Minibinder mutants against a DUF309 domain-containing protein

The binder covers a mostly helical surface on a DUF309 domain-containing protein from Acaryochloridaceae, where small and nonpolar residues lie alongside several acidic ones. All structures and outcomes here are computed, not measured.

Target sequence: MDELPPAFWQGVEEFNQGQYYACHDTLEALWMEATDPPKSLYQGFLQVAVACYHLGNKNWQGAVILLGEGIGRLQSYEPEFAGLDIETFVDVSANLLECLQKHGPEQVAIFSQLVLPAHQQSESASQDVSLMNRLTLLPKITTVE

Starting binder: MSEEEREEELVKRFKWIAKRAQRALRNGKITLARFIVNKLREIKGSANQGKMKEQLEEIEKTLKELEEALKKAE

The two are predicted to dock like this:
Amino acid sequence: MDELPPAFWQGVEEFNQGQYYACHDTLEALWMEATDPPKSLYQGFLQVAVACYHLGNKNWQGAVILLGEGIGRLQSYEPEFAGLDIETFVDVSANLLECLQKHGPEQVAIFSQLVLPAHQQSESASQDVSLMNRLTLLPKITTVE
Amino acid sequence: MSEEEREEELVKRFKWIAKRAQRALRNGKITLARFIVNKLREIKGSANQGKMKEQLEEIEKTLKELEEALKKAE
């Protein structure tokens, strides 16, 4: 049975707390020394983390490109790998990508609020962020029960 | 693993993923459906056509139906 290293679970915590650049650094270090099967798993999660980072910086194109690439890599690990619920992560990530593409780059500011800490959010964006929270758009790295 | 066992696993995986694509299309998840159909094409390309003739015909028919449904939904 494949067992993932403690540093991977640090990356999971960082991802789920919205610390996407820290997650990138953690998973990149693992990826650089890994072989498959977990090497491309690390790369896929890393790409989605960087996509969310780009989204927070209102870089719509960077977010869209890296979401697509990360989804493509993670599909190979569906439905689950090493206790991780990959299917749900891919489903939610694809839904986020679809919403970004449907609304286009001119509405990126609305989506950027999903990934920013509350103290960095504008007051006018609070109504839009509430709508996005109702749609449950951000992927989280979770385990199967 | 024998070649026959590997082929049976590929068919099981294809059928599971195809069912996932059908559900995505029913739920209006067009982007997800596109990623799933792309994965199905990859799996079909990996299959040993000479040793799975009937299964490949079923796989091809299923894939064509999904590609048609995806195109209409886009």

At the start, the binder's first helix faces the target's Glu78, Pro79, Glu87 and Asp91, while its second covers a patch including target Ile71, Gln75, Ala94 and Leu97. Every edit is to the binder, and each mutant is compared with its parent, the best design so far.

1. The first mutant has tyrosine in place of Arg20, a first-helix residue that forms salt bridges with target Glu78 and Asp91 and rests against Glu87. From what the model says, this edit likely diminishes binding sharply. No reliable pose emerges, plausibly because a neutral ring cannot pair with the acidic cluster.

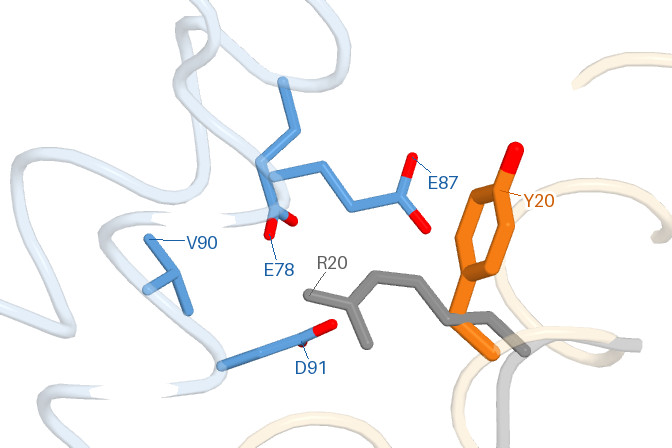
Tyrosine (orange) in place of Arg20 (gray), overlaid on the parent's pose, with target Glu78, Glu87 and Asp91 in blue. Only one of the repeated predictions is pictured each time, with dashes for its possible hydrogen bonds; the discussion ignores those that don't recur across predictions.

2. Isoleucine goes in place of Leu32, which lies on the second helix against target Asp91 and Ala94. Once this edit is made, the binder is predicted to grip far more loosely than the parent. The model cannot place it with confidence. The two side chains are equal in size, so isoleucine's branching near the backbone may be the difficulty.

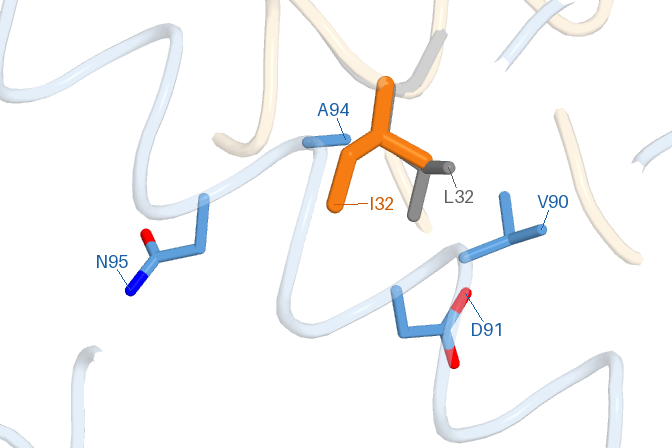
Isoleucine in place of Leu32, overlaid on the parent's pose near target Asp91 and Ala94.

3. This mutant carries aspartate in place of Arg20, the partner of target Glu78 and Asp91. On this prediction, the edit would make binding much weaker. Its pose is uncertain; the target's carboxylates probably repel the new negative charge.

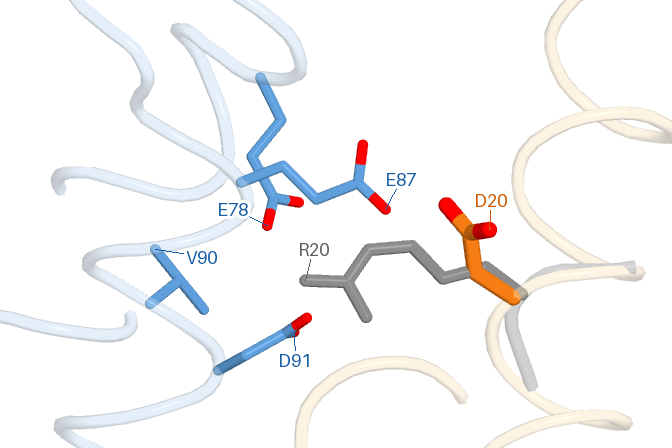
Aspartate in place of Arg20, overlaid on the parent's pose near target Glu78, Glu87 and Asp91.

4. Leucine goes in place of Phe35, a second-helix residue that touches target Gly68, Ile71, Gln75 and Leu97. The model says this likely enhances binding, and the mutant becomes the parent. Leu35 keeps the contact with Ile71 and a backbone hydrogen bond to Gln75. Binder Lys39 gains a hydrogen bond to the backbone of target Gly72, while binder Trp16 loses touch with target Glu87. The smaller side chain may let the helix settle more comfortably, despite touching less of the target.

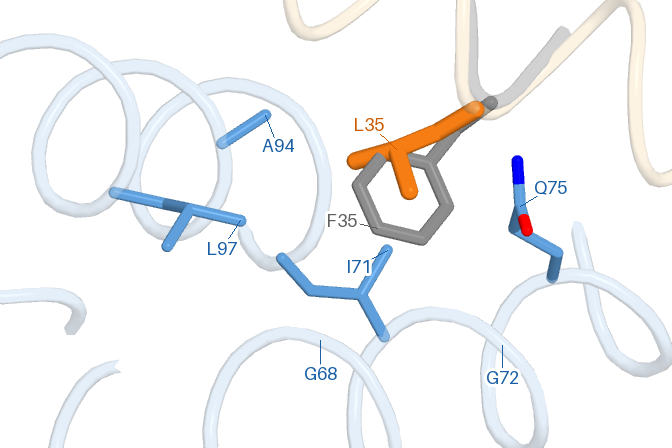
Leucine in place of Phe35, with target Gly68, Ile71, Gln75 and Leu97.

5. Valine stands in place of Trp16, which reaches from the first helix to the target's loop residues Glu78 and Pro79. With this edit, the binder is expected to hold far more loosely than the parent. No dependable pose results, and valine is probably too short to cover the loop as the broad indole ring does.

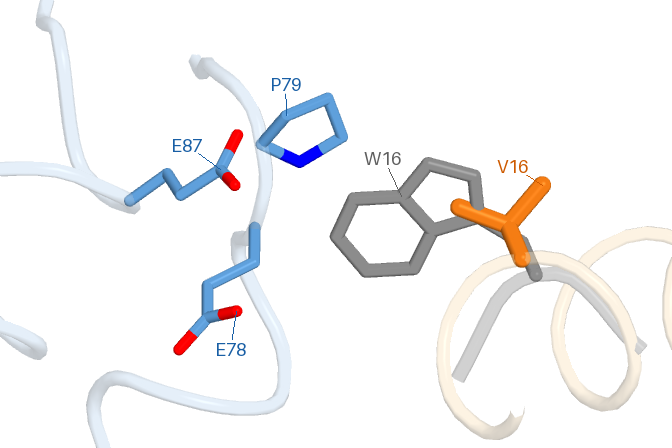
Valine in place of Trp16, with target Glu78, Pro79 and Glu87.

6. The edit is lysine in place of Met52, a loop residue with no lasting target contact. On this prediction, it would make binding stronger, so Lys52 is carried forward. Lysine makes no lasting contact either, and the interface does not explain the gain.

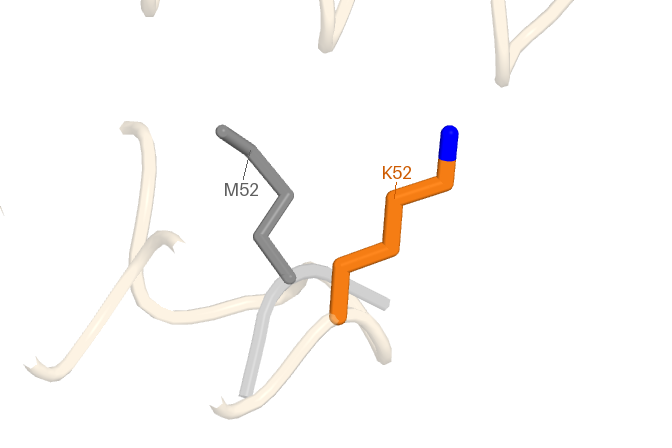
Lysine in place of Met52, with no target residue near enough to draw.

7. Arginine goes in place of Gln22, a first-helix residue that does not consistently touch the target. From what the model says, this likely has little or no effect on binding, and the parent stays. Arg22 also finds no steady partner, which may be why the added charge matters little.

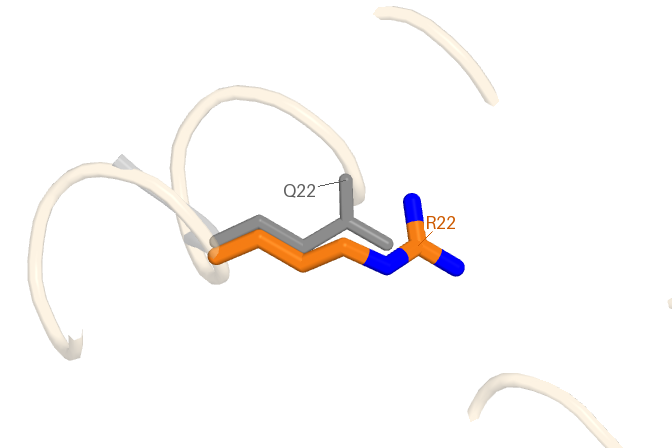
Arginine in place of Gln22, with no target residue near enough to draw.

8. This mutant has leucine in place of Ile17 on the first helix and isoleucine in place of Gln49 in a loop; neither old residue steadily touches the target. Once both edits are made, the binder is predicted to grip more tightly than the parent, and both are kept. Leu17 grazes target Gln75 and Glu78, while Ile49 has no regular partner. Binder Arg13 now leans on target Ser76, and binder Lys39 on target Gly72. The binder loses Arg23's salt bridge to target Glu87, along with the hydrogen bonds from Leu35 to target Gln75 and from Lys39 to target Ser76. The helices may seat a little differently, but neither edit can be credited alone.

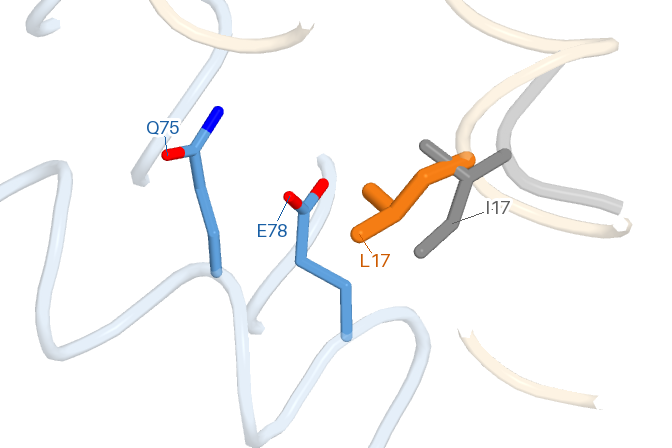
Leucine in place of Ile17, with target Gln75 and Glu78.

9. Tyrosine in place of Trp16 comes with aspartate in place of Arg20. In the current parent, Trp16 covers target Glu78, Pro79 and Glu87, and Arg20 pairs with target Glu78, Glu87 and Asp91. On this prediction, the edits would make binding much weaker. No trustworthy pose appears. Charge reversal could be enough, as in mutant 3, so tyrosine's own effect is unknown.

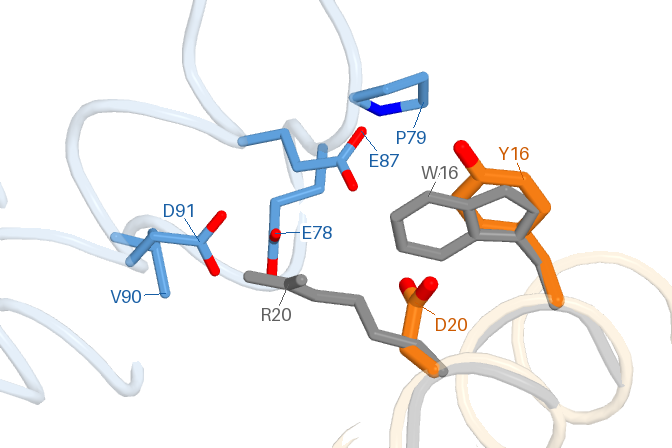
Tyrosine in place of Trp16 and aspartate in place of Arg20, overlaid on the parent's pose near target Glu78, Pro79, Glu87 and Asp91.

10. The second helix takes lysine in place of Leu32, which touches target Ala94, and threonine in place of Lys39, which meets target Gly72 and Gln75. The model says the pair likely diminishes binding greatly. The pose is unresolved. Lysine may bury a charge and threonine may fall short of Gly72, but this mutant cannot separate the two effects.

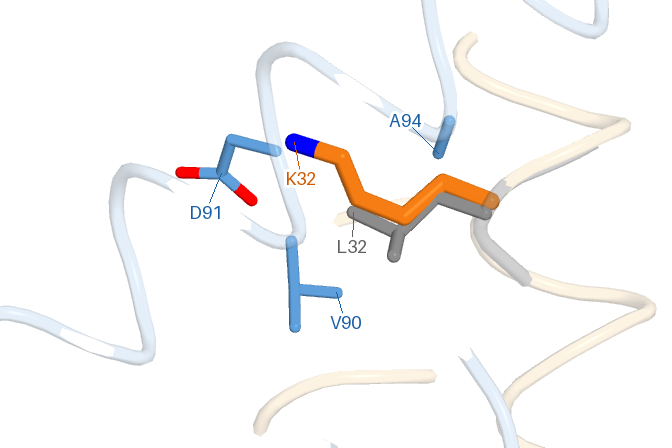
Lysine in place of Leu32, overlaid on the parent's pose near target Val90, Asp91 and Ala94.

11. Histidine goes in place of Arg20, which bridges target Glu78, Glu87 and Asp91. After this edit, the binder is expected to grip much more loosely than the parent. It adopts a different pose, with His20 against target Ile110. Shorter and mostly neutral, histidine probably cannot anchor the helix at the acidic cluster.

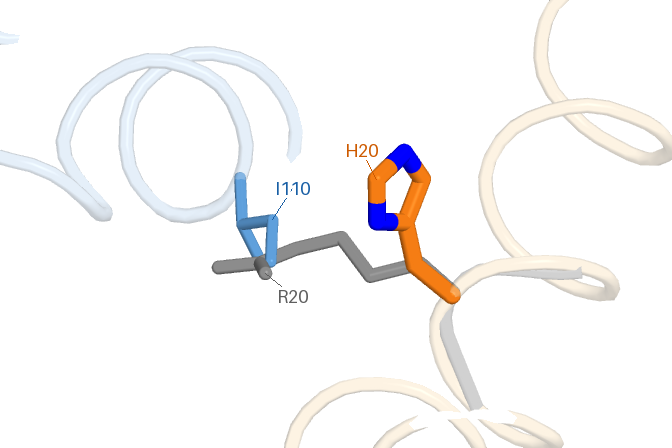
Histidine in place of Arg20 near target Ile110, with the parent overlaid on the mutant's pose.

12. This mutant has asparagine in place of Trp16, whose ring lies over target Glu78, Pro79 and Glu87. On this prediction, binding would be far weaker. Asn16 holds no steady contact, and binder Lys39 trades its packing against target Gly72 for a hydrogen bond to Ser76. As with valine, the lost ring surface is the likely cause.

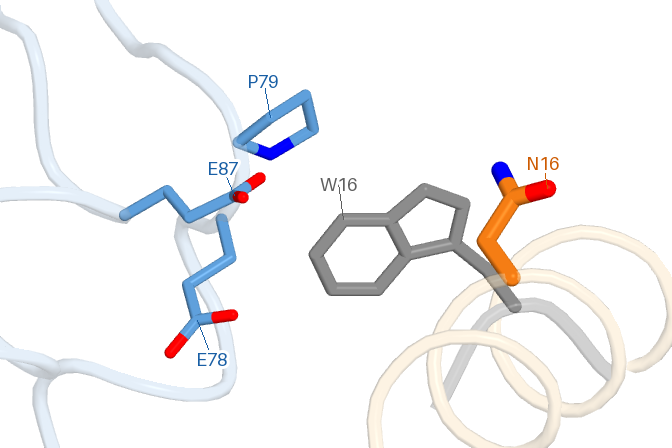
Asparagine in place of Trp16, with target Glu78, Pro79 and Glu87.

13. Threonine stands in place of Leu32, the neighbor of target Ala94. From what the model says, this likely diminishes binding severely. No convincing pose is found. Threonine branches near the backbone like isoleucine and is also smaller and polar, so it probably covers the alanine poorly.

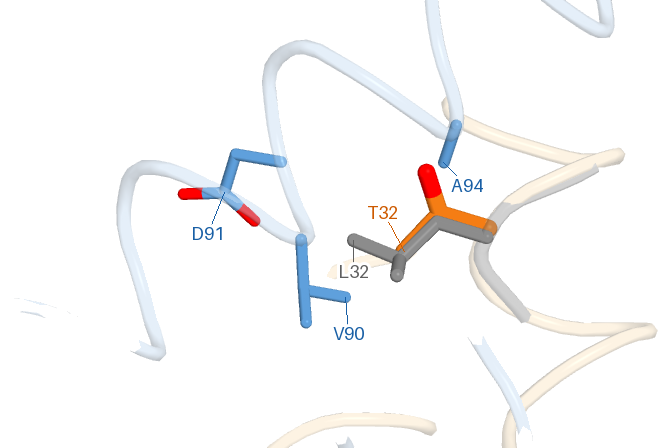
Threonine in place of Leu32, overlaid on the parent's pose near target Val90, Asp91 and Ala94.

14. Asparagine goes in place of Leu35, which rests on target Ile71. Once this edit is made, the predicted grip is far looser than the parent's. The binder has no clear placement. Asparagine is close to leucine in size, which suggests that its polar amide is what suits Ile71 poorly.

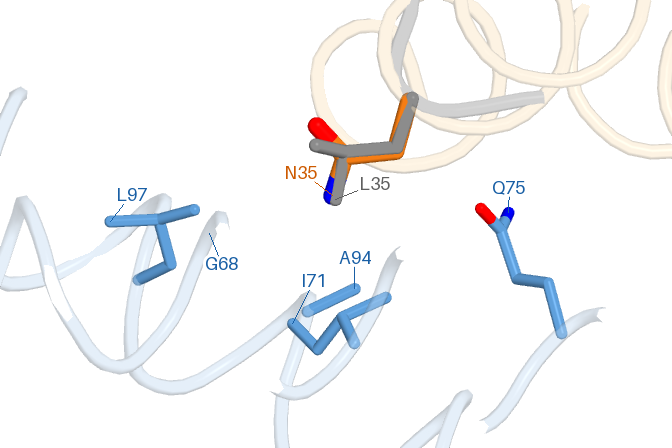
Asparagine in place of Leu35, overlaid on the parent's pose near target Ile71, Gln75 and Leu97.

15. Lysine goes in place of Leu32, beside target Ala94, now as a single edit. On this prediction, it would make binding much weaker. The pose is unreliable, perhaps because a charged group is costly at a nonpolar contact, even with target Asp91 nearby. This edit could account for mutant 10 by itself, leaving the role of binder Lys39 open.

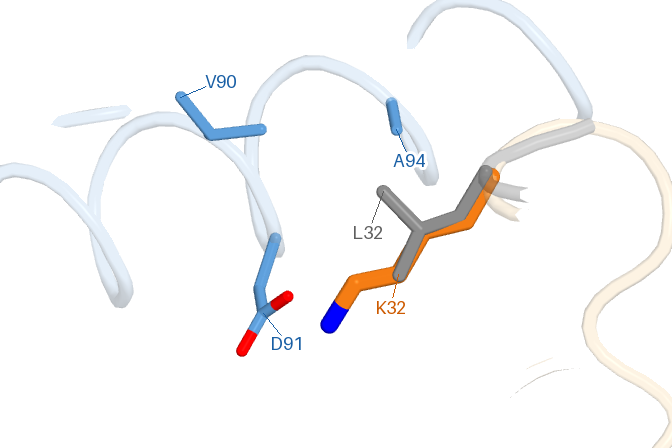
Lysine in place of Leu32, overlaid on the parent's pose near target Val90, Asp91 and Ala94.

16. Histidine in place of Leu35 accompanies tyrosine in place of Ile36. The leucine meets target Ile71, while the isoleucine only brushes target Gln75. The model says these edits likely diminish binding sharply. It offers no firm pose. Polarity at position 35 or bulk at position 36 could be responsible.

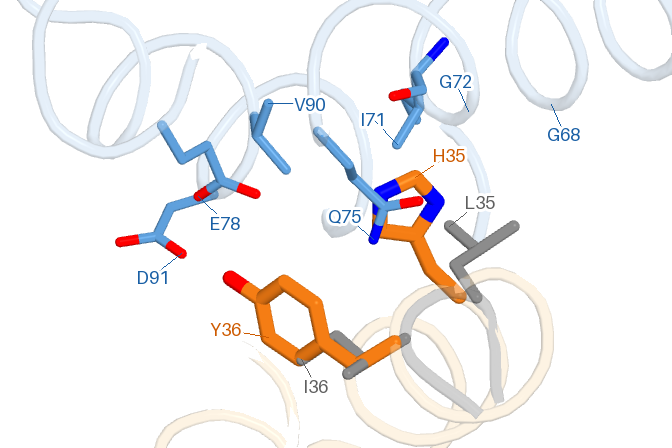
Histidine in place of Leu35 and tyrosine in place of Ile36, overlaid on the parent's pose near target Ile71 and Gln75.

17. This mutant combines tyrosine in place of Arg20, at the target's acidic cluster, with glutamine in place of Leu32, at target Ala94. With both edits, the binder is expected to hold far more loosely than the parent. Its position is uncertain. Losing the salt bridges may suffice, as in mutant 1, and glutamine's share is unknown.

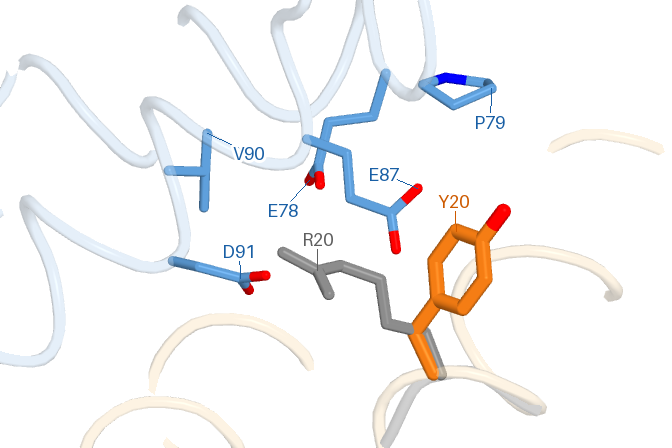
Tyrosine in place of Arg20, overlaid on the parent's pose near target Glu78, Glu87 and Asp91.

18. Proline goes in place of Leu35, the contact for target Ile71. On this prediction, the edit would make binding far weaker. No credible pose emerges. Proline lacks the backbone amide hydrogen that a helix relies on, so it probably distorts the second helix as well as removing leucine's packing.

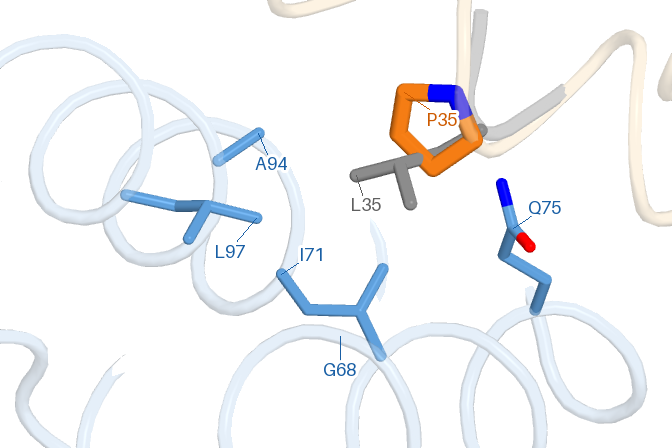
Proline in place of Leu35, overlaid on the parent's pose near target Ile71, Gln75 and Leu97.

The best design overall is mutant 8, which carries Leu17, Leu35, Ile49 and Lys52. Its interface is modelled with confidence, and its predicted binding is far better than that of the starting binder.

Final binder: MSEEEREEELVKRFKWLAKRAQRALRNGKITLARLIVNKLREIKGSANIGKKKEQLEEIEKTLKELEEALKKAE

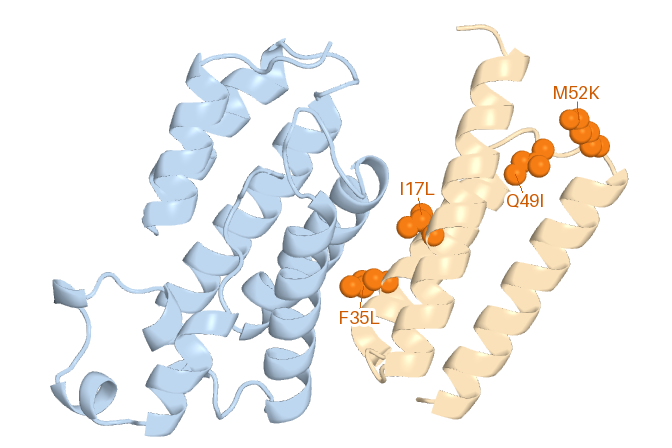
The whole final complex, with the target pale blue, the binder pale orange and side chains that differ from the start as orange spheres.

On the binder's first helix, the predictions favor a long, positively charged arginine at position 20, facing target Glu78, Glu87 and Asp91, and a broad tryptophan ring at position 16, over the target loop at Pro79. On the second helix they favor leucine at position 32, against target Ala94, and at position 35, against target Ile71, where it outperforms phenylalanine.

Modelled hydrogen bonds surround these positions: binder Arg13 reaches the backbone of target Gln75, Ser76 and Glu78, binder Thr31 meets target Glu98, and binder Lys39 meets the backbone of target Gly72. None of these residues is tested alone. The predictions also favor Lys52, and Leu17 together with Ile49, though these make little or no direct contact. They disfavor neutral or acidic residues at position 20, small ones at 16, charge or branching near the backbone at 32, and a polar side chain or proline at 35.